User: A lone tryptophan stands among the leucines, valines and prolines at a site on a PD-(D/E)XK nuclease family protein from Rhodospirillales. I want to understand what a 92-residue minibinder needs there.
The target sequence: MPDIARLDATGVAIAVDTVSSADHRTDPVARTVALPPNHDLRQRLGQYRWDFLRATFLPVAAEPLDVAERETPGLVEGLVAFVEQLERQLGLELPAPTQKAIAAWRRSVDGRRSAADAVR
The starting binder: SRRAAIQIYFNYGHRFVKRIARDSPENAREADELYEEFKRANEEEQADLLVKLASLGIPIALSLYNEYMEREERRARREARTGRGGRRRARR

Computed backbone of the complex, before any changes:
Amino acid sequence: MPDIARLDATGVAIAVDTVSSADHRTDPVARTVALPPNHDLRQRLGQYRWDFLRATFLPVAAEPLDVAERETPGLVEGLVAFVEQLERQLGLELPAPTQKAIAAWRRSVDGRRSAADAVR
Amino acid sequence: SRRAAIQIYFNYGHRFVKRIARDSPENAREADELYEEFKRANEEEQADLLVKLASLGIPIALSLYNEYMEREERRARREARTGRGGRRRARR
């Protein structure tokens, strides 16, 4: 019998429900997240927020903004993934300038990683 | 429904943009104006506003990335100039 997490309006997991296989799905409209077997979320309600961009639970106490000052590259990757979800899941098309900016950023990241690897 | 999904994504994105624009009152104000317009909009308009919100947030995030990389480069140069302790062979 599979479980789902039920989220509040801010994405915090506030309940775990056992459901049929047909209802075992992650759905932002219903605010549900399909849980794997052997999860331990029932013992941790209120402590984790679902990040639809990363498809994972993050601790509520780890305020994303404070983390972002130290992990800005992850923040940018998260925003790009969010944008890609708008296109994939909602059928929304981004303006060409925005698509170009993302592509340029990805090339810059790849170039820096390649340069760092070469110096290593 | 699709409208409800758009509303969830807009609320998430608005919080995200406000967070990354905290040092830019102009960008933060624009994000708030989009949100006020979103609350009054029909579904088609809400989808367009969500696209506008994403289009506002991307340049802000990329600018933060560049600033972060510049700070890291400056820090690395300072550490190199001050002789990263390893050259001293710390006495044990």

Expert: The starting binder has no reliably predicted placement on the target. All structures and outcomes here are computed, with each effect on binding inferred from how well a modelled interface rates, so nothing is measured.

User: What does A54G+L62Q do to the binder?

Expert: The pair is predicted to be damaging, and the start remains the current lead. Both swaps lie in the binder's third helix. Glycine tends to loosen a helix and glutamine replaces a hydrophobic side chain with a polar one, but neither design docks convincingly, so contacts cannot tell us which matters.

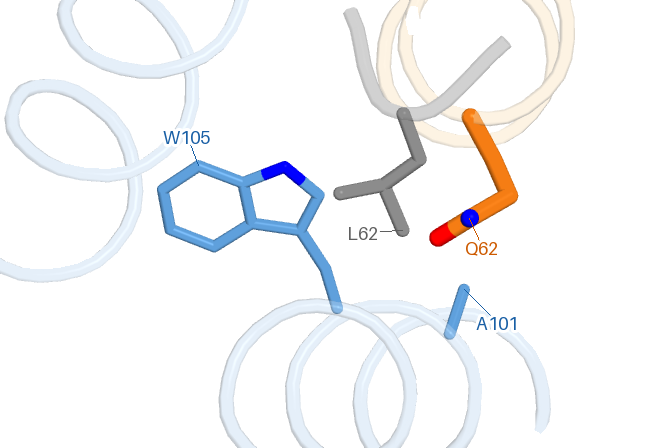
L62Q near target A101 and W105, with the old binder laid onto the new pose, the old side chain gray, the new one orange and target residues blue. Only one of the repeated predictions is pictured each time, with dashes for its possible hydrogen bonds; the description keeps to bonds found in a majority of the models.

User: And A4F+I58D?

Expert: This candidate scores below the start and is dropped. It adds an aromatic ring to the first helix and a negative charge to the third. Losing hydrophobic I58 could be the cost, but that is a guess with paired swaps and no dependable placement.

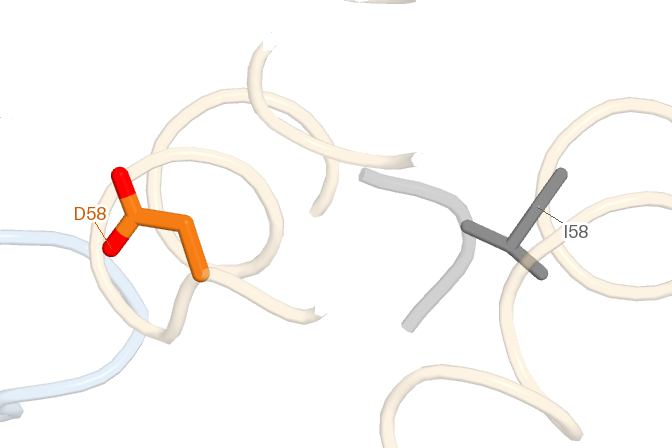
I58D, with the old binder laid onto the new pose and no target residue close enough to draw.

User: How does L64H fare?

Expert: It is predicted to be tolerated, without displacing the start. The histidine, in the third helix, just grazes target T72, and so light a touch seems to add little.

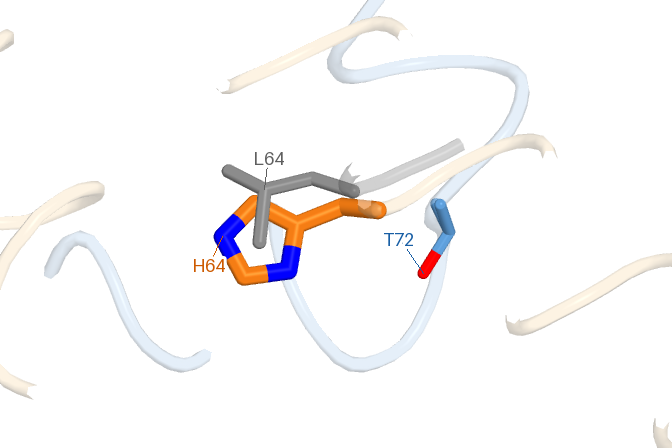
L64H beside target T72.

User: What about S1K, at the binder's N-terminus?

Expert: The modelled interaction is essentially unchanged, so S1 stays. A longer, positively charged side chain on this loop residue leaves the binder's placement as uncertain as before.

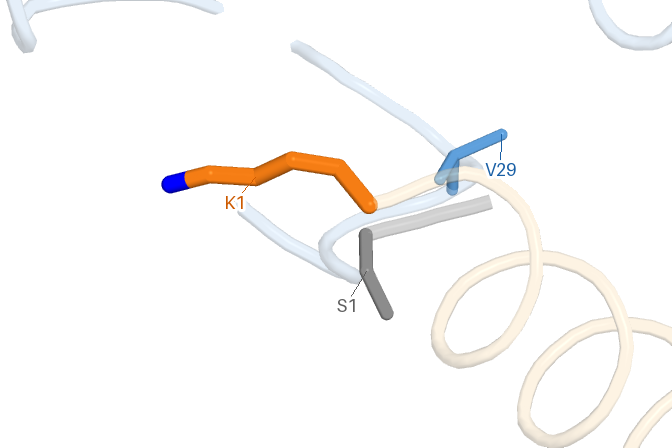
S1K with target V29.

User: What happens with Y65F?

Expert: It scores about level with the start and is not kept. Lacking tyrosine's hydroxyl, this third-helix ring lies against target P73, V76, W105 and V109. That hydrophobic patch suits an aromatic group, though the contacts bring no clear gain.

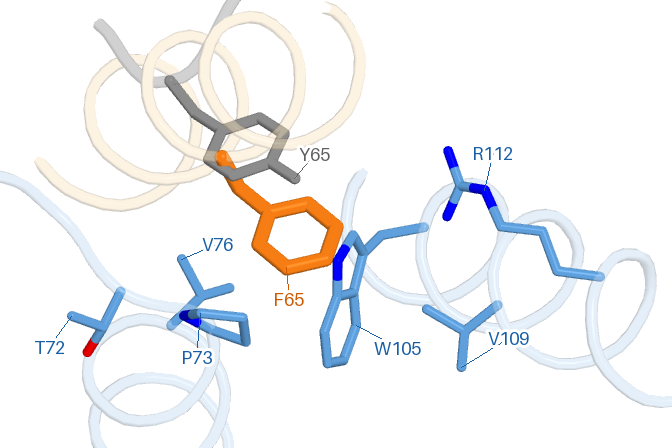
Y65F among target T72, P73, V76, W105, V109 and R112.

User: Next is A4W+Q7E.

Expert: The modelled interaction gets stronger, and this candidate becomes the current lead. The swaps put a large ring and a negative charge in the first helix. Neither new residue holds a consistent contact with the target, so the contacts leave the gain unexplained, and neither swap can claim it alone.

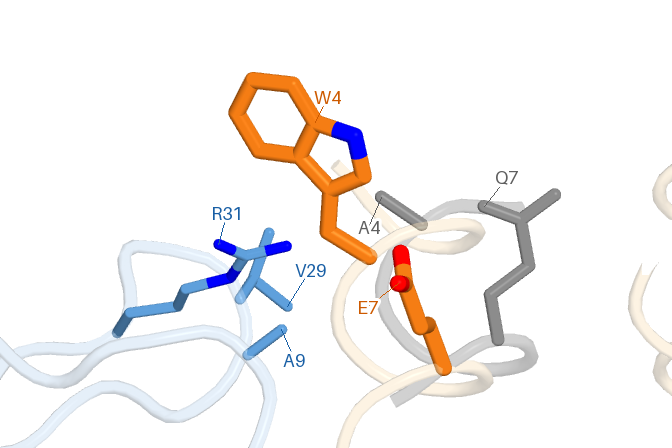
A4W+Q7E with target A9, V29 and R31.

User: On that lead, what does S1G do?

Expert: It is predicted to be neutral, and the current lead stands. Where the serine has no lasting contact, glycine brushes target V29, while binder W4 settles against target R31. With lysine also making little difference, the first side chain seems unimportant.

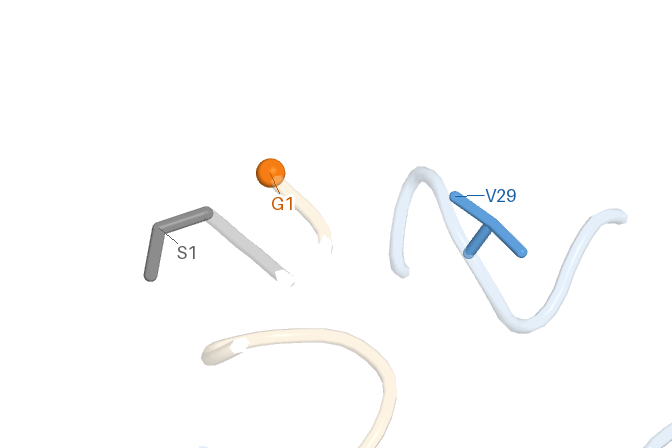
S1G next to target V29.

User: And R22V?

Expert: It scores far below the current lead and is discarded. Binder R22 sits in a loop with no persistent target contact, yet with valine the binder loses its reliable placement. The contacts do not explain this; perhaps the arginine's charge or its influence on loop shape matters.

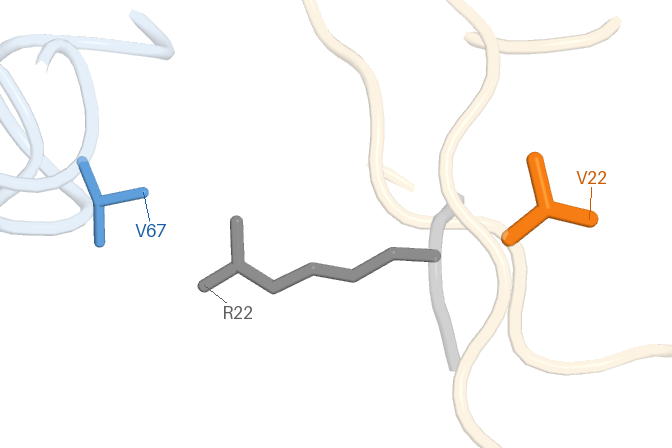
R22V near target V67, with the variant laid onto the earlier design's pose.

User: What comes of G13L?

Expert: This swap is predicted to be highly advantageous and joins the current lead. Glycine in the first helix only skims target F82, whereas leucine rests against the ring. It probably fills a hydrophobic gap and may steady the helix too. Elsewhere, binder Y9 gains a hydrogen bond to target Q89, binder S55 meets target P95 and binder Y65 meets target E77, while binder L50 leaves target L92.

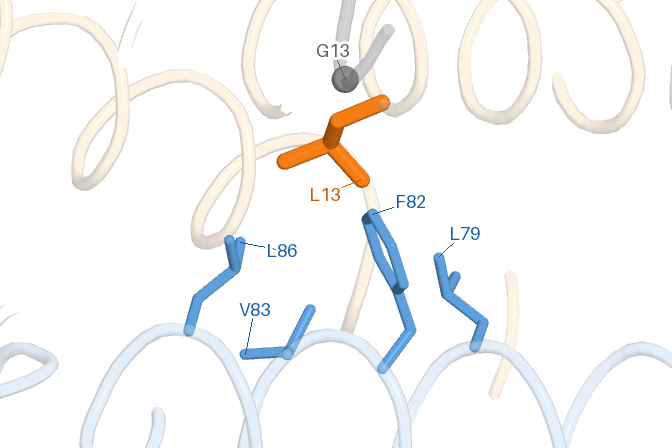
G13L with target L79, F82, V83 and L86.

User: How about I6L+Y65I?

Expert: The modelled interaction gets much weaker, so both swaps are rejected. In the current lead, binder I6 leans on target L90, and binder Y65 covers target P73, V76, E77, W105 and V109 and hydrogen-bonds to E77. The candidate has no trustworthy placement. Isoleucine lacks the broad ring that tyrosine and phenylalanine share, which is a plausible cause, but the reshaped side chain at position 6 could also be responsible.

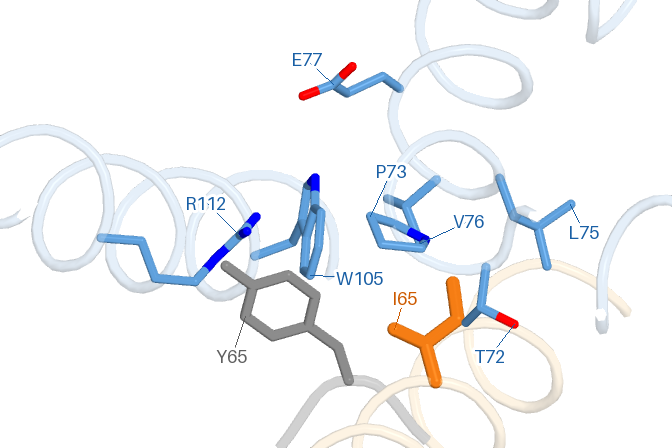
Y65I amid target T72, P73, L75, V76, E77, W105 and R112.

User: What does A61L change?

Expert: It scores far above the current lead and takes its place. Alanine in the third helix reaches only target V76, while leucine also reaches L75 and L79, presumably burying more of that helix's hydrophobic face. The binder's N-terminal end engages as well: S1 forms a backbone-to-backbone hydrogen bond with target V29, W4 a backbone hydrogen bond with target R31, and A5 touches target P28. Binder Y65 gives up its packing against target E77 and V109.

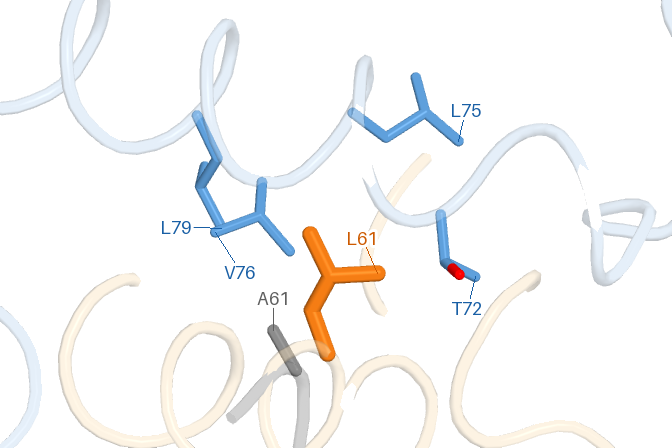
A61L facing target T72, L75, V76 and L79.

User: And A5I+M69Y?

Expert: Together they are predicted to be severely damaging, and neither is kept. Binder A5 nestles against target P28 and V29, and binder M69, in the third helix, lies along target R112. After the swaps, no credible docking remains. Branched isoleucine may crowd the target loop, or tyrosine may fit less well than flexible methionine; the pair cannot separate these explanations.

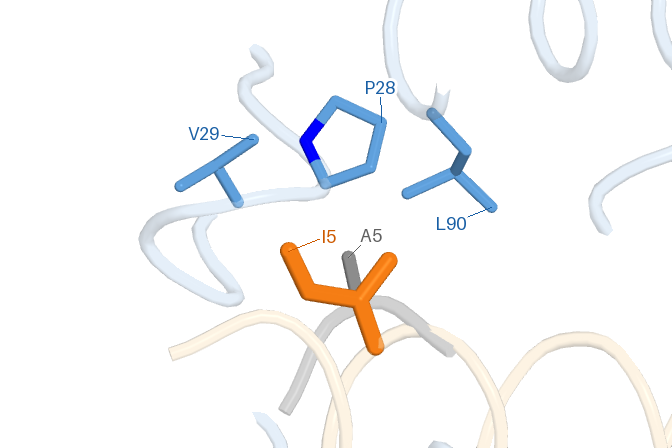
A5I with target P28, V29 and L90.

User: What about W4A+I8L?

Expert: The pair is predicted to be tolerated, leaving the current lead in place. Alanine loses the tryptophan's contact with target A30 but keeps both the packing and the backbone hydrogen bond with R31. At binder position 8, leucine retains target L7 and F52 and trades A9, G11 and R31 for P28. Farther away, binder I20 parts from target V67, and binder R22 loses its contact and salt bridge with target D66, apparently at little net cost.

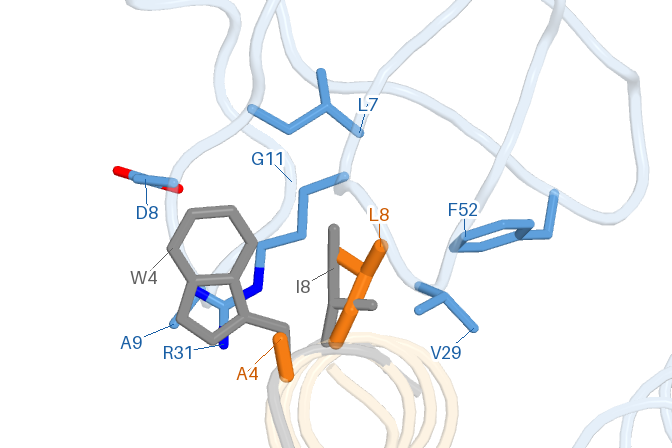
W4A+I8L with target L7, D8, A9, G11, V29, R31 and F52.

User: How does Y9F turn out?

Expert: The modelled interaction becomes far weaker, so Y9 stays. This first-helix tyrosine sits among target P28, F52, F82, L86 and L90 and hydrogen-bonds to Q89. Removing just its hydroxyl leaves the binder without a dependable placement, which suggests that a polar group matters here despite the hydrophobic surroundings.

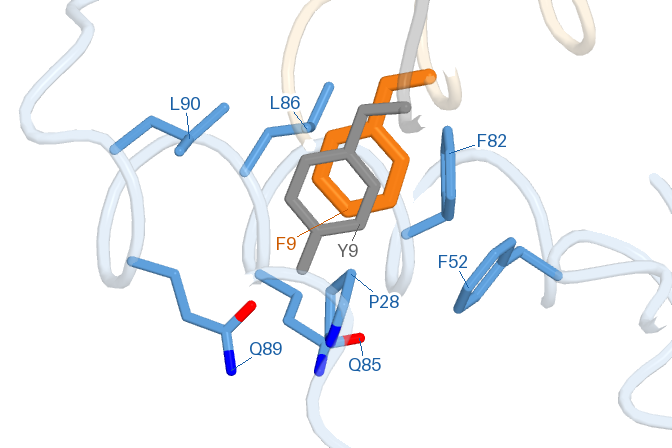
Y9F among target P28, F52, F82, Q85, L86, Q89 and L90.

User: And W4A by itself?

Expert: It scores about the same as the current lead and is not adopted. Contact with target A30 again disappears, while the packing and backbone hydrogen bond with R31 survive. A backbone bond needs no particular side chain, which may be why the large ring is dispensable in this design.

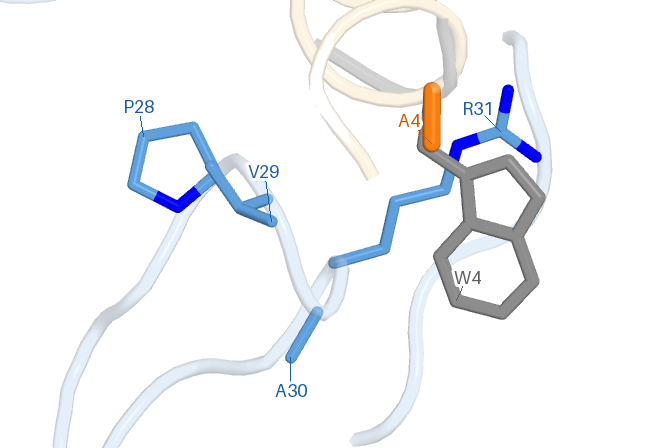
W4A with target P28, V29, A30 and R31.

User: What does W4E+Y9N do?

Expert: The pair is predicted to be advantageous and becomes the current lead. Glutamate keeps none of the tryptophan's steady contacts with target A30 and R31. Asparagine still touches target F82 and L86, gives up the packing on P28, F52 and L90, and hydrogen-bonds to the P28 backbone instead of Q89. That fits a need for a polar group at position 9, although neither swap is tested alone.

Binder Y12 also gains a hydrogen bond to the target's F52 backbone, and binder A54 meets target V83. Meanwhile, binder S1 and A5 release target V29 and P28, respectively, and a salt bridge between binder E7 and target R31 is lost.

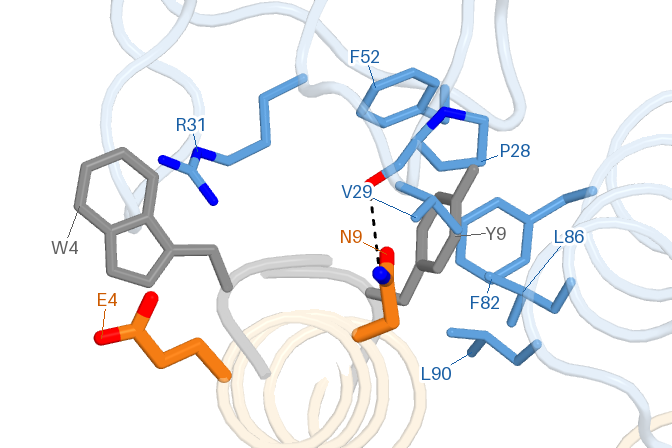
W4E+Y9N with target P28, V29, R31, F52, F82, L86 and L90.

User: Which design is best overall?

Expert: That last candidate, which carries A4E+Q7E+Y9N+G13L+A61L relative to the start. It scores far above the start, and its interface is predicted with confidence.
Its sequence: SRREAIEINFNYLHRFVKRIARDSPENAREADELYEEFKRANEEEQADLLVKLASLGIPILLSLYNEYMEREERRARREARTGRGGRRRARR

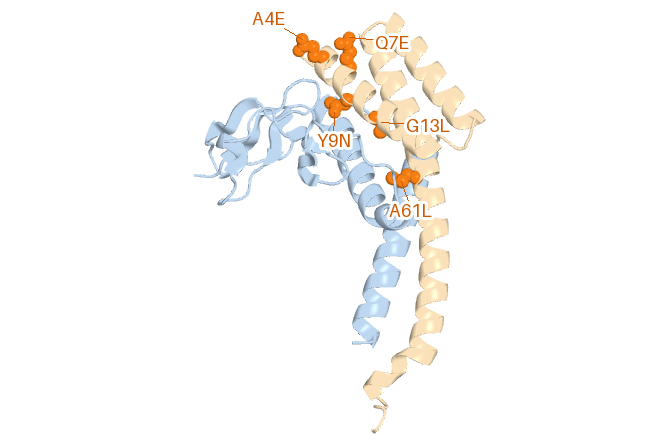
The whole final complex, with the target pale blue, the binder pale orange and side chains that differ from the start as orange spheres.

User: So what does this target want from a binder?

Expert: The predictions favor hydrophobic side chains along the binder's third helix: L50 and V51 against target L92, I58 against target L79, V83, T98 and I102, L61 against target L75, V76 and L79, and L62 and an aromatic residue at 65 against target V76 and W105. The largest modelled gains come from replacing small residues with leucine at 13 and 61, although L13's contact with target F82 is not among those of the final model.

In the first helix, they favor a hydrogen-bonding side chain at 9, with Y12 bonding to target D51 and the backbone of F52 and L53. Charged binder residues line the edges, where R22 pairs with target D66, R71 with target E69 and E73 with target R112. Of these, only R22 is tested. Binder positions 1 and 4 appear permissive.

The predictions argue against phenylalanine at 9 and valine at 22. Since the other setbacks come in pairs, they warn more tentatively against polar residues at 58 or 62, losing the ring at 65, and extra bulk at 5 or 69.